# Minibinder swaps against a methylated-DNA--protein-cysteine methyltransferase

A loop proline, surrounded by rings from the binder, marks this site on the methylated-DNA--protein-cysteine methyltransferase of Candidatus Cloacimonadota. All structures and binding outcomes here are predictions, with no measured affinities behind them.

Target sequence: MNINNQVKYQQRGWVQYQNIKLEVETSGDYVQKVHFTSKVYPTINPSPTLKKVCQQLLEYLQGKRKEFTVKIALEGTAFQKKVWEAMQHIPYGETCSYKDIAIAIGNPKAAIAIGQAARKNPVAIIIPCHRVIGANGDLKGYAGRIEIKEWLLNLEKGNKGK

Starting minibinder, 87 residues: SSLRNFPGFMAWDENGENALKFLSDEELEEIRRRARALQEKYPDDKEKFYEGVAQLFAERFAKKNLANIHFFESEEDLERFLKILLQ

A model of the two together, with the target as the first chain:
């Protein structure tokens, strides 16, 4: 590990569209966190990275963006990272089950653990855990609120063929 | 008002333009009145005051279906914006 004199700076930004509010954290050129929140704040001296991710999140909420080009930095257990990386492969406007993710990571009996990992998703929307649902269509839980999960799924469904 | 022409990043509409231009004079005066009340409530707590003002704009922009990302190039720019707001 090279820790020689480079300290990554961290910034926070807030994005709102309608009733959806997001807090975004960046470190250097990486997005570290995207969380649903109840309040917003001004950001002073935003970095190019923070501007880029906030703009892309806004475009996504408006239905104008389906994919992200920002870099993310994930902190978590090896199992959590496997789950989150598998979720990134779910296409915009599509869903899969927790069992589907379990099979994809080579651990077909892990559906409950995958649900737990999904709820701990550090970078909401960009890692699309909202696209993972119960086999019967049950939304289960979500890091934000289940109403937000439904809103995101309806947004994507409405824009899938465009 | 000169507030609609304030340079820097404030809030964005769908085209990346300053969303303040979509506020009527009546809406902006209501925000000013409430911002003055916040200033009196938090005279020594800048962070509470900044938070309160951001929420005032967030509430209004949500009603107009506008995005709200408040970027300022410096604290001096934010303070200049607030000075104009509170005139």
């Amino acid at each position: 590990m090279n820790i020689n004199n480079q300290v990554k700076y961290q910034q926070r930004g807030w994005v709102q569209y309608q009733n959806i509010k997001l807090e975004v954290e960046t470190s250097g050129d990486y997005v570290q966190k995207v969380h649903f929140t109840s309040k917003v704040y001004p950001t002073i001296n935003p970095s190019p990275t923070l501007k880029k991710v906030c703009q892309q999140l806004l475009e996504y909420l408006q239905g104008k963006r389906k994919e992200f080009t920002v870099k993310i930095a994930l902190e978590g257990t090896a199992f959590q990272k496997k789950v989150w990386e598998a979720m990134q492969h779910i296409p915009y406007g599509e869903t899969c089950s927790y069992k589907d993710i379990a099979i994809a990571i080579g651990n077909p009996k892990a559906a409950i653990a995958i649900g737990q990992a999904a709820r701990k998703n550090p970078v909401a929307i960009i890692i699309p855990c909202h696209r993972v649902i119960g086999a019967n269509g049950d939304l289960k839980g979500y890091a934000g609120r289940i109403e937000i999960k439904e809103w995101l799924l309806n947004l994507e469904k409405g824009n899938k063929g465009k | 008002s000169s507030l609609r022409n304030f340079p820097g990043f404030m809030a964005w509409d769908e085209n990346g333009e300053n969303a303040l231009k979509f506020l009527s004079d009546e809406e902006l005066e209501e925000i000013r009145r409430r911002a003055r009340a916040l200033q009196e409530k938090y005279p020594d707590d800048k962070e509470k005051f900044y938070e309160g003002v951001a929420q005032l704009f967030a509430e209004r922009f949500a009603k107009k279906n506008l995005a709200n990302i408040h970027f300022f190039e410096s604290e001096e720019d934010l303070e200049r914006f607030l000075k104009i707001l509170l005139q």

The proline is target Pro42. The binder's second helix lies against target Lys39 to Pro42, while the binder loop from Asn65 to Glu73 pairs with target backbone and reaches the helix carrying target Lys51, Cys54 and Leu58. Each mutant is made from, and compared with, the working design, meaning the best so far.

## A62L/N65L

A62L/N65L ranks far lower than the starting design. Binder Asn65 originally hydrogen-bonds to target Gln18, and binder Ala62 grazes target Gln16 and Gln18. Leucines remove that hydrogen bond and add greasy bulk beside polar amides, a plausible cost, although the mutant cannot be placed reliably on the target.

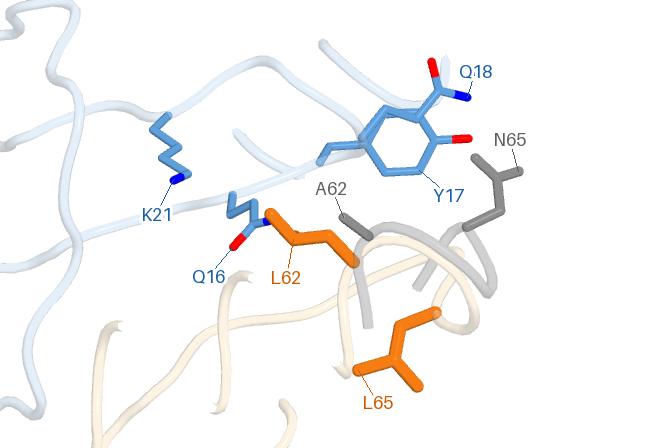
A62L/N65L overlaid on the earlier pose near target Gln16 and Gln18, with old side chains gray, new ones orange and target residues blue. Throughout, dashed lines are the polar contacts of just the one model drawn; a bond that most other predictions lack is treated as absent in the text.

## A58K/E73R

With A58K/E73R, predicted affinity is far lower. In the working design, the backbone of binder Ala58 hydrogen-bonds to target Gln16, and binder Glu73 forms a salt bridge with target Lys51. Arginine may repel Lys51, and the new lysine may crowd the binder helix, but there is no trustworthy pose to check either idea.

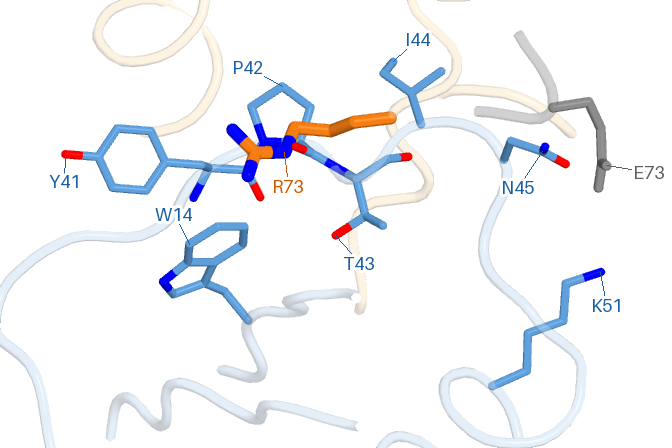
E73R superimposed on the earlier pose, near target Asn45 and Lys51.

## E51V/N65R/E73A/E75K

The E51V/N65R/E73A/E75K mutant is predicted to bind much more weakly. Binder Val51 and Ala73 give up the salt bridges to target Lys39 and Lys51, respectively. Binder Arg65 rests on target Gln18 without the hydrogen bond, while position 75 still only brushes target Ile44. The lost polar pairings probably add up, though their shares are unknown.

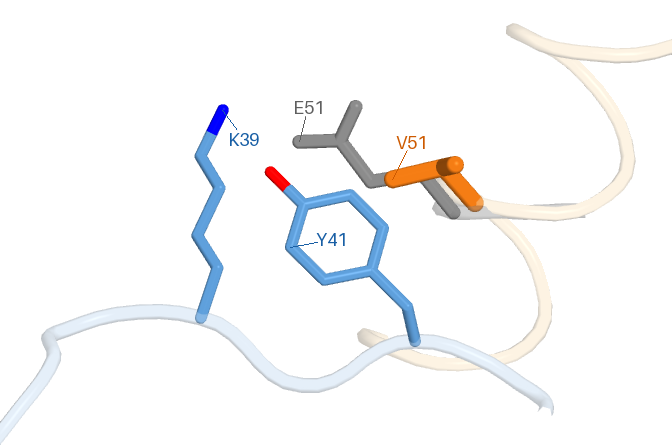
E51V beside target Lys39 and Tyr41.

## E51P/L78A

E51P/L78A ranks lower. Binder Pro51 keeps its contact with target Tyr41 but loses the salt bridge to Lys39, and proline may also strain the helix. Binder Ala78 still meets target Ile44, with less nonpolar surface to offer than leucine. Binder Asn68 also stops packing against target Gln16.

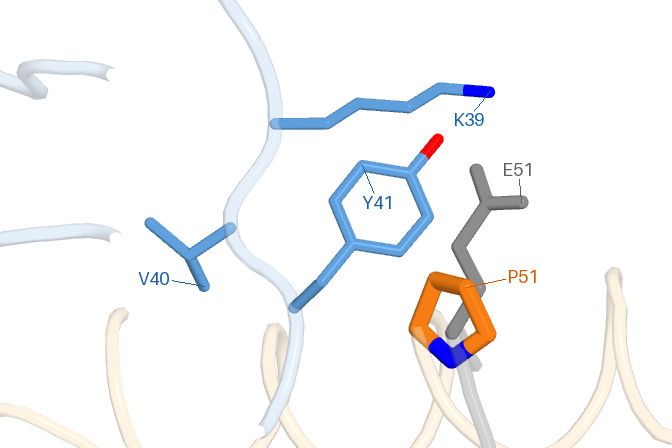
E51P with target Lys39, Val40 and Tyr41.

## N65R/E75D

Predicted affinity is lower for N65R/E75D. Binder Arg65 again touches target Gln18 without hydrogen-bonding to it, while binder Asp75 makes fuller contact with target Ile44 than the glutamate does. The missing hydrogen bond is a reasonable suspect, but neither swap is tested alone.

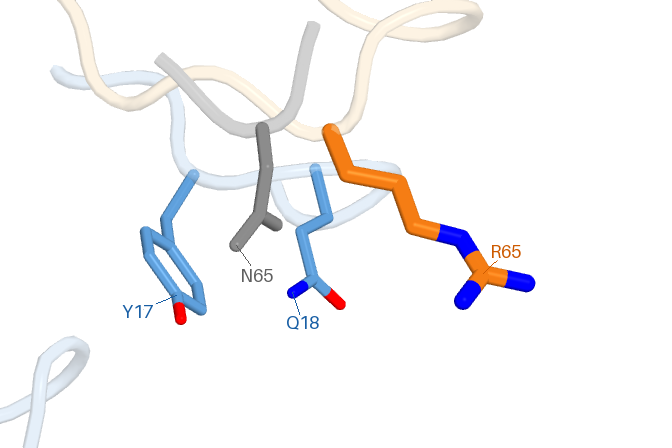
N65R next to target Tyr17 and Gln18.

## A62N/E75S

A62N/E75S ranks about the same, so the starting sequence remains the working design. Binder Asn62 settles against target Gln18 and hydrogen-bonds to its backbone, where alanine makes only glancing contact. Binder position 75 stays at the fringe of target Ile44. Target Tyr41 gains a hydrogen bond from binder Glu47 and loses its packing with binder Glu51. The new bonds may merely repay the cost of taking polar groups out of water.

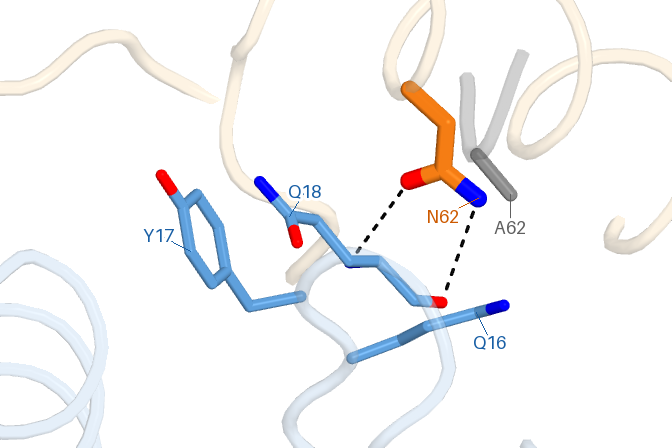
A62N alongside target Gln16, Tyr17 and Gln18.

## N68G/H70Y/S74D/I84A

Predicted affinity is essentially unchanged with N68G/H70Y/S74D/I84A, which is not kept. Binder Gly68 retains backbone pairing with target Gln16 but loses the asparagine's packing. Binder Tyr70 keeps the histidine's contacts with target Pro42 and Thr43, and adds packing on Val40 and a hydrogen bond to Gln16. Binder position 74 remains marginal, and 84 has no lasting contact. Gains and losses may cancel.

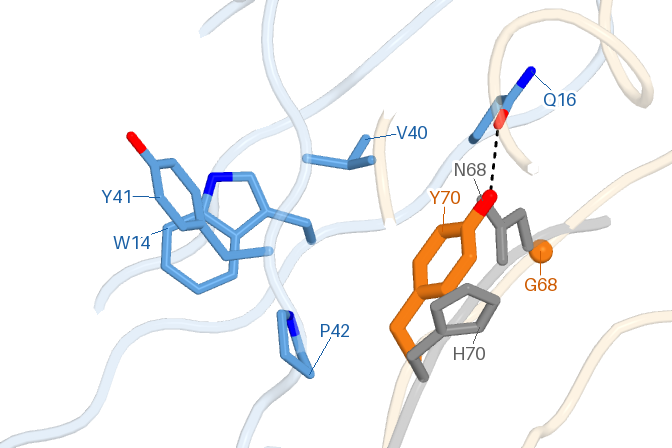
H70Y and N68G near target Gln16, Val40 and Pro42.

## E14K/Y50R

E14K/Y50R is predicted to bind more tightly and becomes the working design. Binder position 14 loses its backbone hydrogen bond to target Lys64. Binder Arg50 only skims target Pro42 and Ile44, whereas the tyrosine lies against Pro42. Both positions make less contact, so the contacts do not explain the gain.

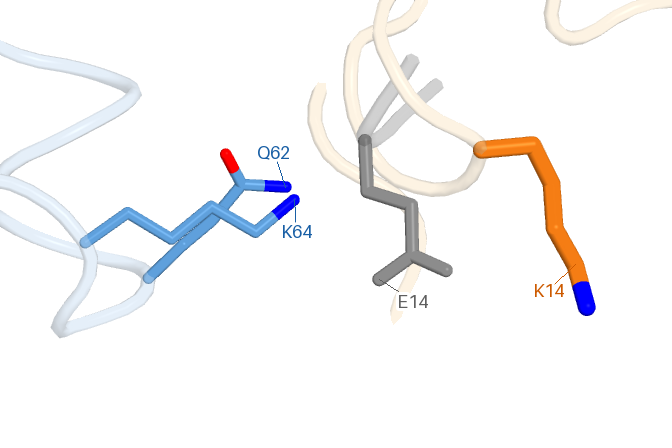
E14K with target Gln62 and Lys64.

## A67L/E73H

A67L/E73H ranks far below the new working design. Binder Leu67 extends beyond the alanine's contact with target Leu58 to reach Tyr17 and Gln62. Binder His73 loses the salt bridge to target Lys51 and just grazes Asn45. The lost charge pair may outweigh the added packing, or the leucine may itself fit poorly.

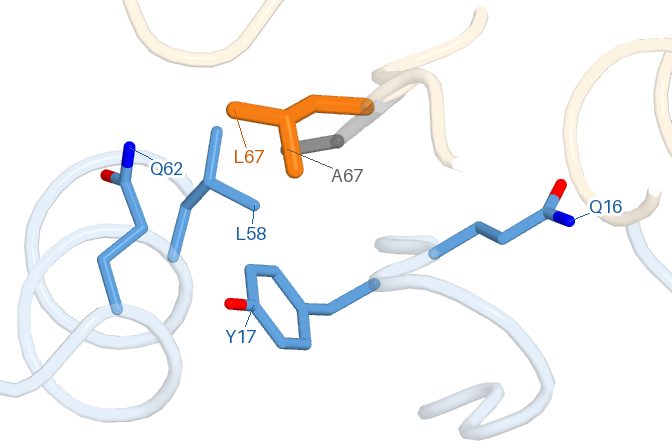
A67L among target Tyr17, Leu58 and Gln62.

## L66M/F71I

For L66M/F71I, predicted affinity is much lower. Binder Phe71 nestles among target Thr43, Pro46, Leu50, Lys51 and Cys54, but isoleucine reaches only Pro46. Binder position 66 is peripheral with either side chain. Elsewhere, target Pro42 trades contact with binder His70 for Ala54, and binder Asn65 regains its contacts with target Gln18. The likeliest cause is that a short, branched side chain cannot fill the pocket that holds the ring.

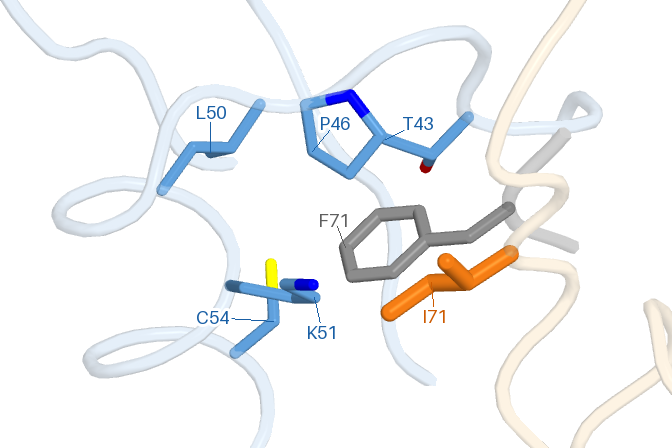
F71I with target Thr43, Pro46, Leu50, Lys51 and Cys54.

## A67L/N68T

A67L/N68T is predicted to bind more weakly. Binder Leu67 adds target Tyr17, Leu61 and Gln62 to the existing Leu58 contact. Binder Thr68 keeps backbone pairing with target Gln16 but no longer packs there. Binder Asn65 gains a hydrogen bond to target Gln18, while binder His70 comes off target Pro42. Extra bulk at 67 may displace the binder loop, though the threonine could also be responsible.

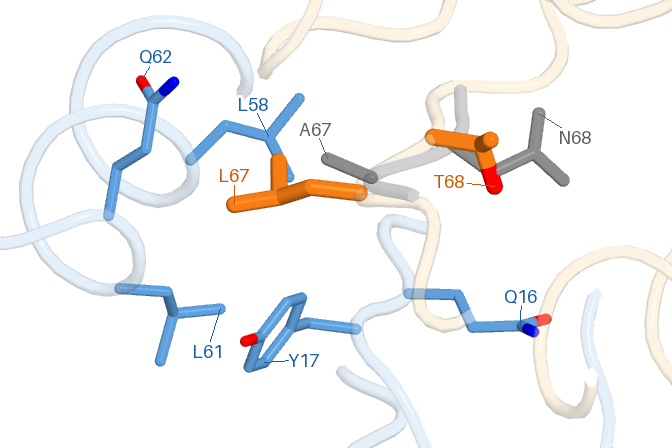
A67L/N68T near target Gln16, Tyr17, Leu58 and Gln62.

## N68G/H70F

N68G/H70F ranks higher, and both swaps are carried forward. Binder Gly68 keeps its pairing with target Gln16 and replaces side-chain packing with a further hydrogen bond from its backbone. Binder Phe70 covers target Val40 as well as Pro42, still paired with the Thr43 backbone. Binder Arg50 now rests on target Pro42, and the backbone of binder Leu66 bonds to target Gln16.

A nonpolar ring suits a valine and proline surface, and glycine may let the backbones draw closer. The earlier Gly68 and Tyr70 combination also reaches target Val40, without a gain. Burying the hydroxyl could be costly, but those designs differ at other positions too.

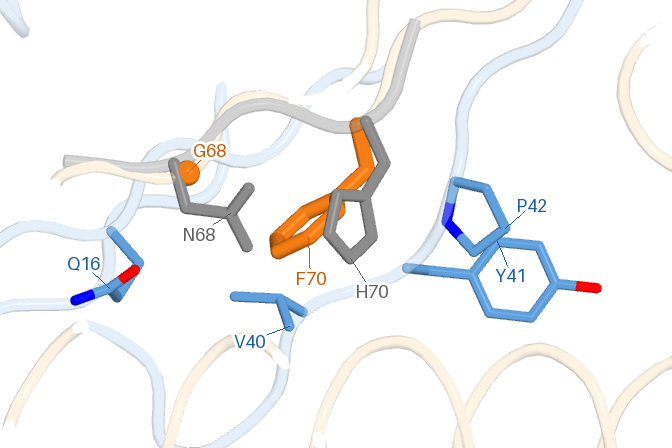
H70F and N68G beside target Gln16, Val40 and Pro42.

## D13E/E47V/A54L/A58I

Predicted affinity falls sharply with D13E/E47V/A54L/A58I. Binder position 54 shifts from target Val40 and Tyr41 to Pro42, and binder position 58 from target Gln16 to Val40. Binder Val47 loses the glutamate's contact with target Tyr41, while position 13 still only brushes target Gln62. Binder Arg50, Glu51 and Ala62 also lose packing on target Pro42, Lys39 and Gln18, respectively. Changes all along the helix suggest that the bulkier replacements for alanine push it out of place.

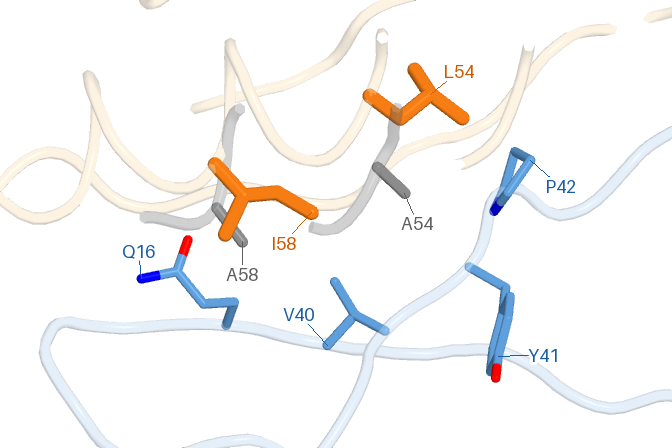
A54L and A58I with target Gln16, Val40, Tyr41 and Pro42.

## F9K/K21P/Q55N/L78I

F9K/K21P/Q55N/L78I has higher predicted affinity and takes over as the working design. Before the swap, binder Gln55 hydrogen-bonds to target Lys21. The shorter Asn55 lies against target Lys39 and bonds to the Val40 backbone, as glutamine does in the starting complex. Binder Ile78 keeps the leucine's contacts with target Pro42 and Ile44, and binder positions 9 and 21 have no persistent contact before or after.

Binder Ala67 picks up target Gln62, and binder Phe72 replaces Glu75 against target Ile44. The helix and loop may be better seated, but no single swap can be credited.

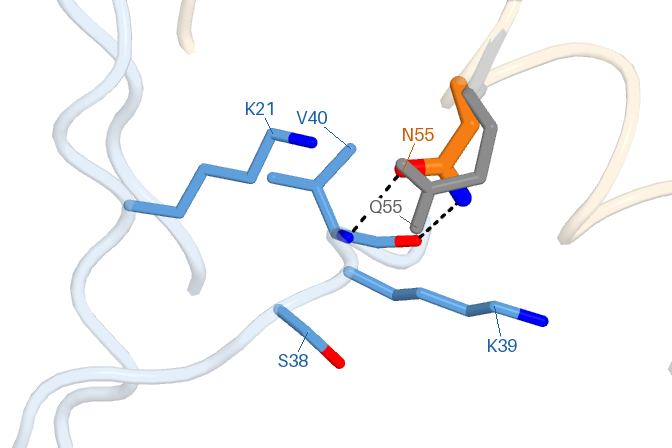
Q55N near target Lys21, Lys39 and Val40.

## E40A/R60M

E40A/R60M leaves the ranking about level and is not adopted. Neither binder position steadily touches the target with its old or new side chain, which fits a neutral result. Binder Phe72 loses its contact with target Ile44 at no evident cost.

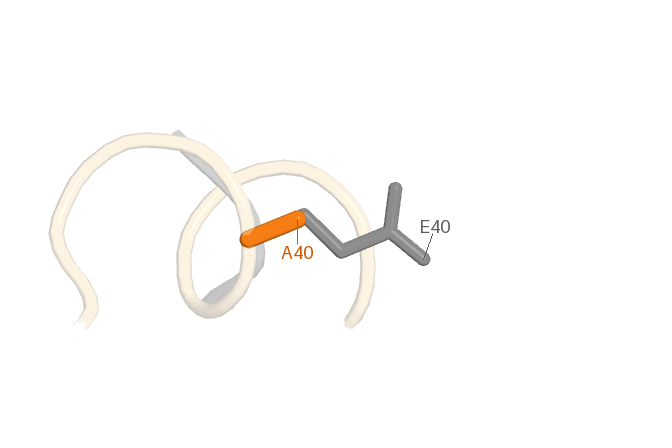
E40A on the binder, with no target residue near enough to draw.

## The final design and what the target favors

The best design carries F9K/E14K/K21P/Y50R/Q55N/N68G/H70F/L78I. It ranks far higher than the start, and its interface is predicted with confidence.

Final sequence: SSLRNFPGKMAWDKNGENALPFLSDEELEEIRRRARALQEKYPDDKEKFREGVANLFAERFAKKNLAGIFFFESEEDIERFLKILLQ

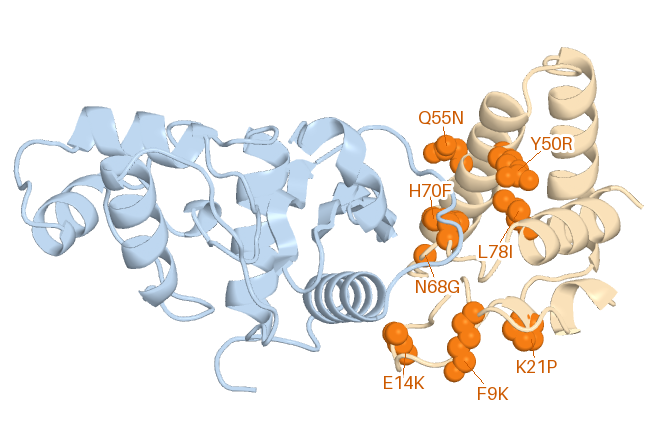
The whole final complex, with the target pale blue, the binder pale orange and side chains that differ from the start as orange spheres.

The predictions favor a binder loop whose positions 68, 70 and 72 pair with the backbone of target Gln16, Thr43 and Asn45. Along it, binder Phe71 fills the pocket between target Pro46 and Cys54, and binder Phe70, favored together with Gly68, covers target Val40 and Pro42. Binder Trp12 and Ile69 on target Leu58, and binder Phe72 on target Pro42, complete the nonpolar surface, though none of these is varied.

Where the chains come close, the favored designs keep alanine at binder positions 54, 58 and 67. They also have a short amide at 55 for the target Val40 backbone, and a branched nonpolar side chain at 78 for target Ile44. Around the rim, they retain binder Glu73 opposite target Lys51, binder Glu51 beside target Lys39, and binder Asn65 bonded to target Gln18.

The predictions argue against enlarging those alanines, removing the ring at binder position 71, or giving up the rim's polar partners. Every mutant lacking Glu73 ranks far lower. Because all the swaps come in groups, each of these preferences remains an inference.